# A nanobody against a Saliceae lipid transfer family protein

The starting design is a nanobody that lies across the helices and loops of its target, a bifunctional inhibitor/plant lipid transfer protein/seed storage helical domain-containing protein from Saliceae. All structures and binding effects described here are computed, not measured.

Target: MARIVGFLILAISAQAMAKFDVDPHQCQVIFDNFPYCMDFLIGSNDWPSSQCCQRVYDFNALAEHGMGPRAICECIEIIIRTIPMKLRADRISDLPVRCNTHLSFPISEYMDCSSIN

Starting design: QVQLVESGGGSVQAGGSLRLSCVASGDTSSIYLMGWFRQAPGKEREGVAALLPKNGKTYYADSVKGRFTVSLDNAKNTVYLQMNSLKPEDTALYYCAAVVINLDASPEDFAREYWGQGTQVTVSA

Folding the sequences together gives this model.
């Protein structure tokens, strides 16, 4: 039973990854750094750490001057699908406020990057 | 590829403790995340705890924070879930999962999930 369920989950994950246009090498910086914000975004901590806020600043710069908001969106969608806890919509809204900044890249509870330029 | 084998499940009374183990074997060098999921009868599978081997960062569901601890022994390729102060609602089939990310693979092979067979945890009142 568990082995059959594991097989189906693997197939779904492979199919989801095939829809992305981003060069996986561009995602390395996102994969290494987005998780600093996960404690706050999933509700485990009440405040974003200074490391999390610094990564928000860095991701804003990447969206504005580097890889662009769609590529960042696709990298974040990949990570969200791999991490077992769900992001909270209220925490997503609070993140820029608590880091005293803005978001130049998309984050949502259920990522859909196909609508982004 | 990666194989995952869980152990350490069993029956315990409320307030008790159990320690689950998950041994990873095969091509383990590219594991990005290891984690624990659980599924109770009639419920959807939910994430419990996860760990990123590269930097040691850990994540916990709200329902287990402060009671469960995930840890990794790199030398043994083994992830542990220490479960303290167990409650009847923790009763479930617990699965170990690993995510491998290979940046040199094609988009359809870029990330892969591997799952163990599960180990049962039963907490009686």

Residues are numbered sequentially along each chain, without an antibody scheme. The binder's CDR2 loop covers the target from Asp32 to Ile42. CDR3 reaches target Pro24, His25 and Thr82 and shares target Phe31 with CDR1, while the framework meets target Ser44 and Pro84.

## CDR2 near target Asp39

What does K57E do, given that binder Lys57 forms a salt bridge with target Asp39? It is predicted to be harmful. The binder shifts, and Glu57 only grazes target Tyr36. A second negative charge is probably unwelcome beside the target's aspartate.

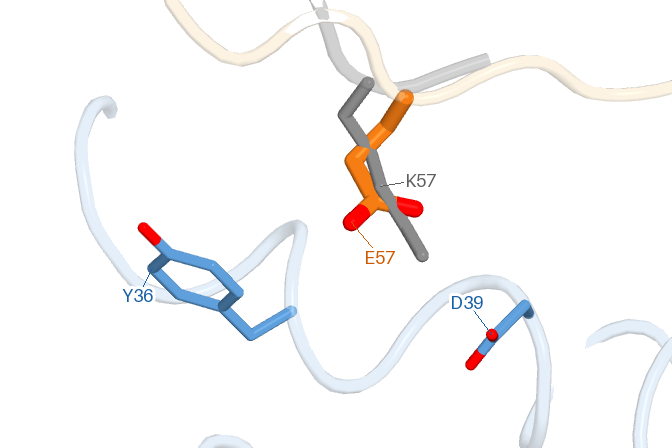
K57E with target Tyr36 and Asp39, showing the old side chain in gray, the new one in orange and target residues in blue. Dashes in these pictures mark polar contacts in a single prediction; the text follows the consensus of the predictions, so the two can differ.

What if K57M replaces the same salt-bridging lysine with an uncharged side chain? This is predicted to bind better and becomes the working design. In a shifted pose, Met57 rests against target Pro35 and Tyr36. Covering those rings seems worth more than a salt bridge, which must compete with water.

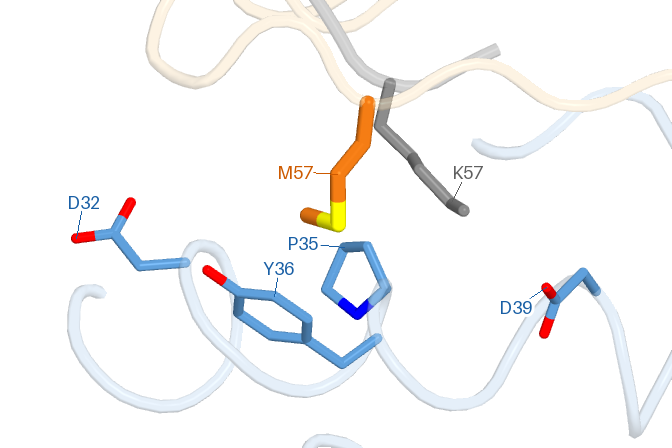
K57M with target Asp32, Pro35, Tyr36 and Asp39.

## Along the target backbone

Binder Val99 sits against target Thr82, so how does V99R fare? The design is predicted to bind worse. Arg99 keeps that contact and hydrogen bonds to the threonine's backbone, but the binder moves and its Glu113 leaves target Ile9. The new bond may not repay the cost of accommodating a long, charged side chain.

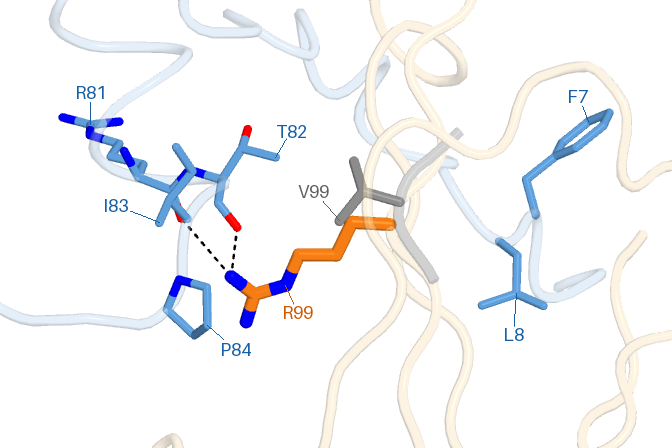
V99R with target Arg81, Thr82, Ile83 and Pro84.

What follows from Y59K, where binder Tyr59 hydrogen bonds to the backbone of target Pro35 and touches both it and Met38? The mutation is predicted to be severely damaging. No reliable binding arrangement emerges, so new contacts cannot be assigned. The tyrosine's ring and hydroxyl plausibly anchor CDR2.

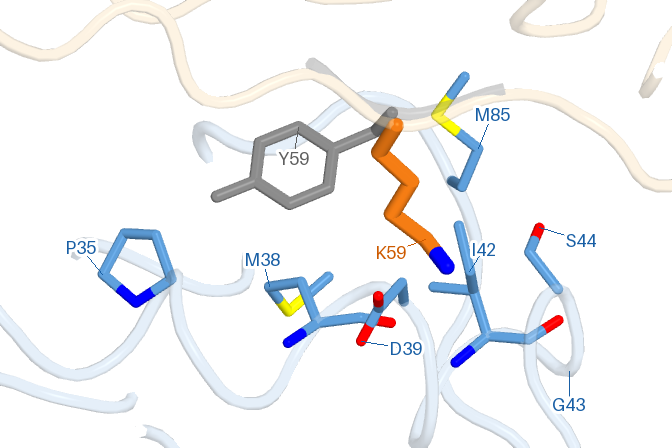
Y59K laid onto the earlier design's pose, with target Pro35, Met38, Asp39 and Ile42.

## The rim of the interface

Does D109E matter, when binder Asp109 has no consistent contact with the target? It is predicted to be harmless, with no gain, and Asp109 stays. Glu109 finds no lasting partner either, which likely explains the result.

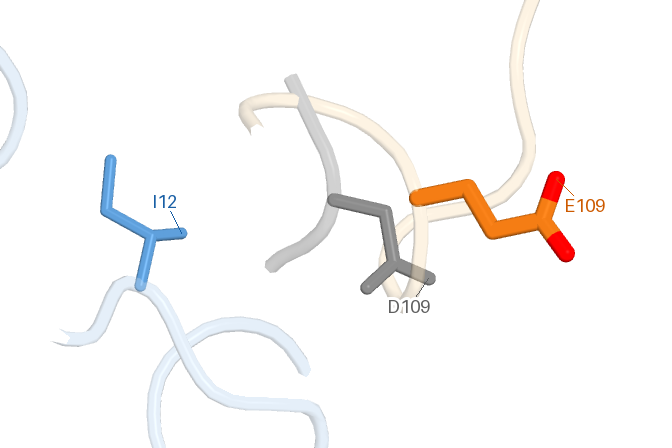
D109E with target Ile12.

How about N55I, at a binder asparagine that just brushes target Asp32 and Tyr36? Predicted binding is about the same, so Asn55 remains. Ile55 lies against target Pro35 and Tyr36, but binder Met57 loses touch with that proline. One contact may simply replace another.

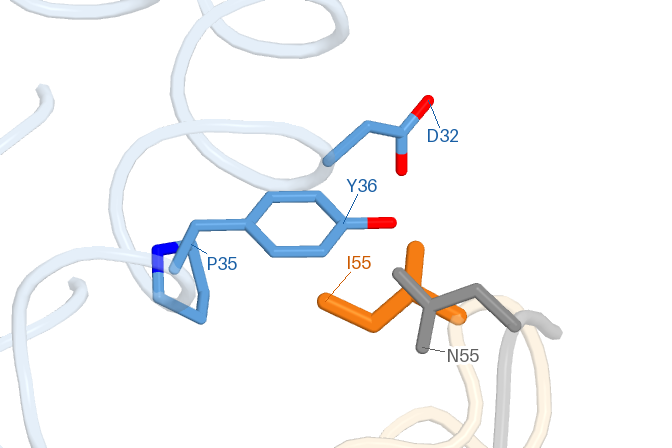
N55I with target Asp32, Pro35 and Tyr36.

## CDR3 near target Pro24

Binder Phe110 contacts target Pro24, Phe31 and Ile78, so what happens when F110A removes its ring? The design is predicted to bind far better, and F110A joins K57M in the working design. Ala110 touches only target Pro24, and the binder resettles with its Tyr59 against target Asp39. Despite its contacts, the ring may have kept the rest of the nanobody from seating well.

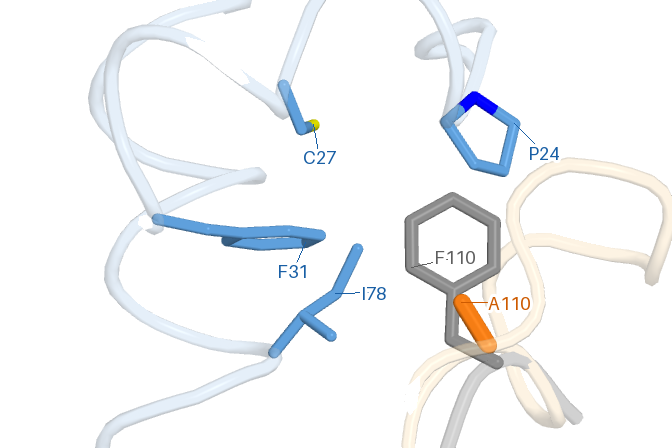
F110A with target Pro24, Cys27, Phe31 and Ile78.

## CDR2 along target Pro35 to Asp39

What does Y59R do, now that binder Tyr59 lies against target Met38 and Asp39 while bonding to the Pro35 backbone? It is predicted to be harmful. Arg59 makes a salt bridge with target Asp39, but the backbone bond disappears, as do the hydrogen bonds from binder Tyr60 and Lys65 to target Ser44. As with lysine, positive charge appears a poor substitute for the tyrosine's fit.

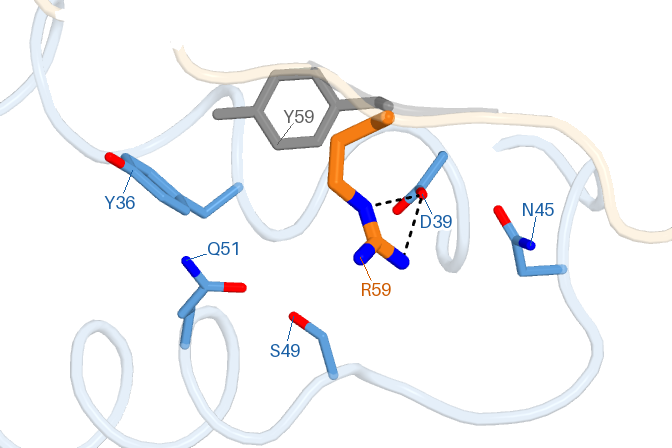
Y59R with the old binder laid onto the new pose, showing target Tyr36, Asp39 and Asn45.

With binder Met57 covering target Pro35 and Tyr36, how does M57Y compare? It is predicted to be tolerated without improving matters, so Met57 stays. Tyr57 keeps only the contact with target Tyr36, while binder Lys65 and Glu108 gain hydrogen bonds to target Asn45 and the Lys19 backbone, respectively. The position seems to accept different large, uncharged side chains.

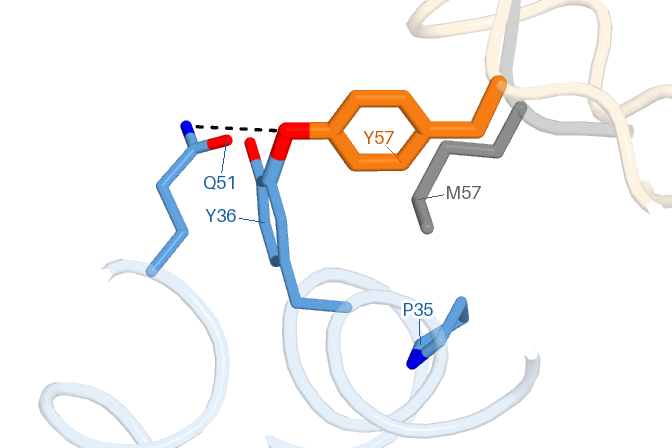
M57Y with target Pro35, Tyr36 and Gln51.

## CDR3 near target Phe31 and His25

What comes of I101F, which enlarges a binder isoleucine resting on target Phe31? The design is predicted to bind worse. Phe101 reaches both target Phe31 and Thr82, while binder Lys54 fits less closely against target Asp32. The extra bulk may disturb the seating, though the contacts give no clear explanation.

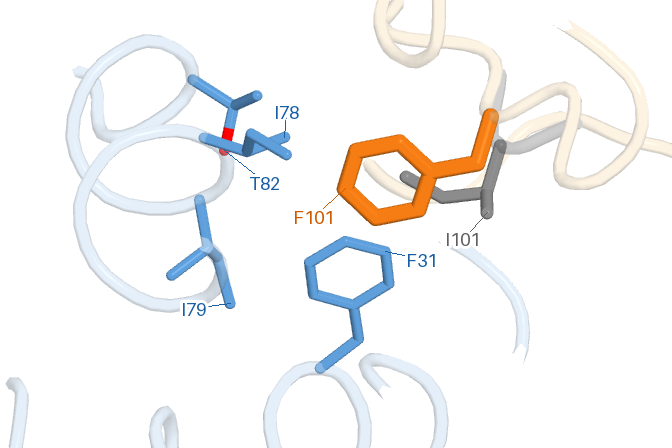
I101F with target Phe31, Ile78, Ile79 and Thr82.

Binder Asp104 hydrogen bonds to target His25, so what if D104N removes its charge? The predicted effect is neutral, and Asp104 is retained. Asn104 makes the same bond, suggesting that the charge is dispensable. New contacts elsewhere, including binder Leu33 with target Pro84, bring no evident benefit.

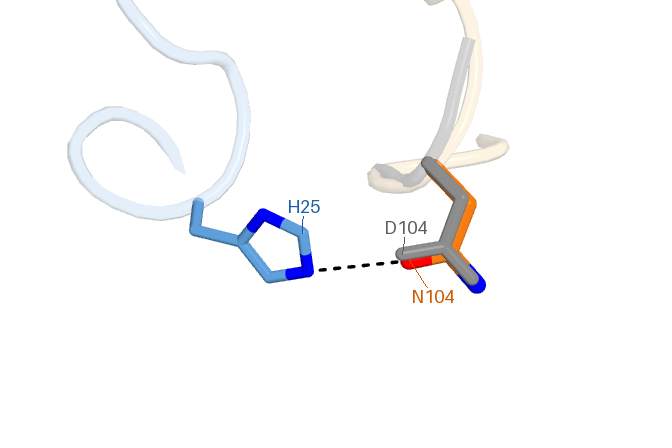
D104N with target His25.

## CDR2 near target Asp32 and Pro35

How does N55L fare, where binder Asn55 only skims target Asp32 and Tyr36? It is predicted to be harmless but no better, and is not kept. Leu55 meets target Asp32 and Pro35, while binder Lys54 loses its contact and salt bridge with that aspartate. As with isoleucine, the gain seems to come at a neighbor's expense.

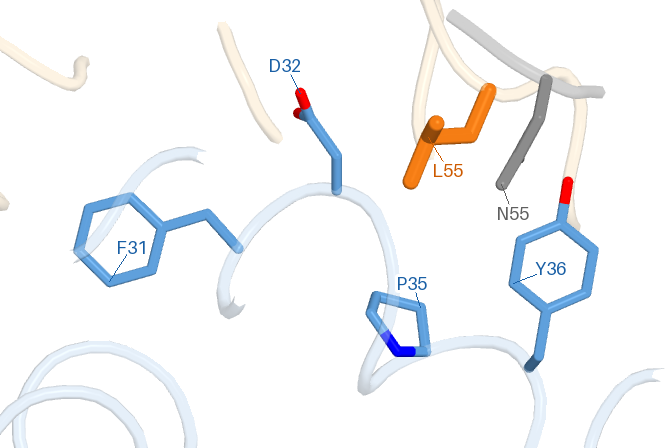
N55L with target Phe31, Asp32, Pro35 and Tyr36.

What about L52I, which moves the branch point of a binder side chain lying against target Pro35? It is predicted to be advantageous and enters the working design. Ile52 still touches the proline, binder Tyr32 now reaches it too, and the backbone of binder Glu108 hydrogen bonds to target Arg81. The altered shape may let other residues settle closer.

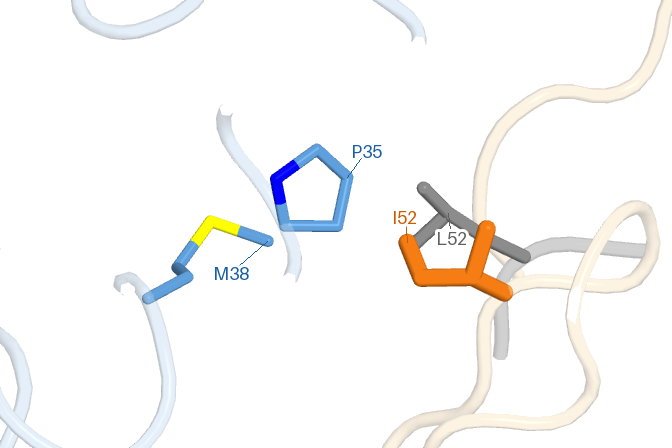
L52I with target Pro35 and Met38.

## Near target Pro24 and Met85

Binder Ala110 touches only target Pro24, so what does restoring the ring with A110F do in this setting? The design is predicted to bind far worse. Phe110 contacts target Met17, Pro24, Phe31 and Ile78, but the pose changes: binder Tyr32 leaves target Pro35, and binder Phe37 and Ala50 leave target Met85. This supports the idea that bulk here compromises the wider fit.

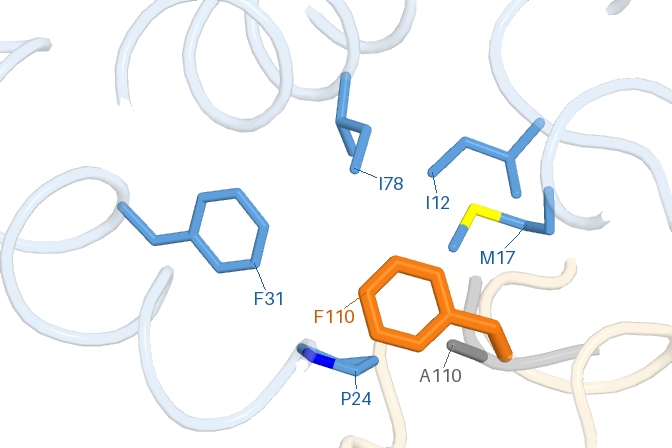
A110F with the old binder laid onto the new pose, showing target Met17, Pro24, Phe31 and Ile78.

What happens when A50V enlarges binder Ala50, which sits against target Met85? The mutation is predicted to be tolerated, with no real gain, so Ala50 stays. Val50 keeps the contact, binder Leu33 also reaches that methionine, and binder Asn55 meets target Tyr36. There appears to be room for valine but little need for it.

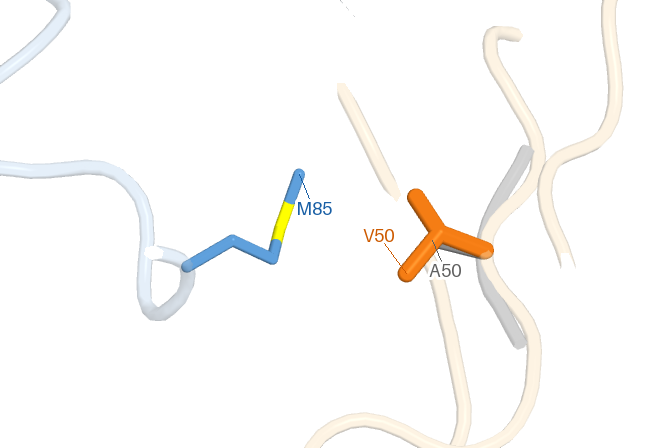
A50V with target Met85.

## The whole interface

The best design carries L52I, K57M and F110A. It is predicted to bind far better than the starting design, through a confidently modelled interface.

Best design: QVQLVESGGGSVQAGGSLRLSCVASGDTSSIYLMGWFRQAPGKEREGVAALIPKNGMTYYADSVKGRFTVSLDNAKNTVYLQMNSLKPEDTALYYCAAVVINLDASPEDAAREYWGQGTQVTVSA

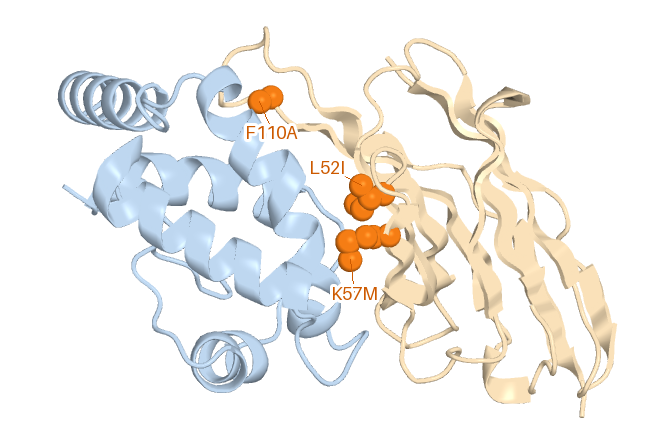
The whole complex, with the target in pale blue, the binder in pale orange and the side chains from L52I, K57M and F110A as orange spheres.

The predictions favor uncharged, well-fitted side chains around target Pro35 and Tyr36: isoleucine at binder position 52, methionine or tyrosine at 57, and tyrosine at 59, where it also bonds to the target backbone. In the model, binder Tyr32, Ile101 and Leu103 cover target Phe31, while binder Phe37, Ala50, Val99 and Trp115 offer nonpolar surface to the target stretch from Thr82 to Met85. Either aspartate or asparagine at binder position 104 supplies a hydrogen bond to target His25.

The predictions strongly favor small alanine over phenylalanine at binder position 110. They argue against glutamate at 57, lysine or arginine at 59, arginine at 99 and phenylalanine at 101, and show little to gain from the mutations tried at 50, 55 and 109. On this target, they favor side chains that let the whole nanobody seat well, even when those side chains touch less of the surface themselves.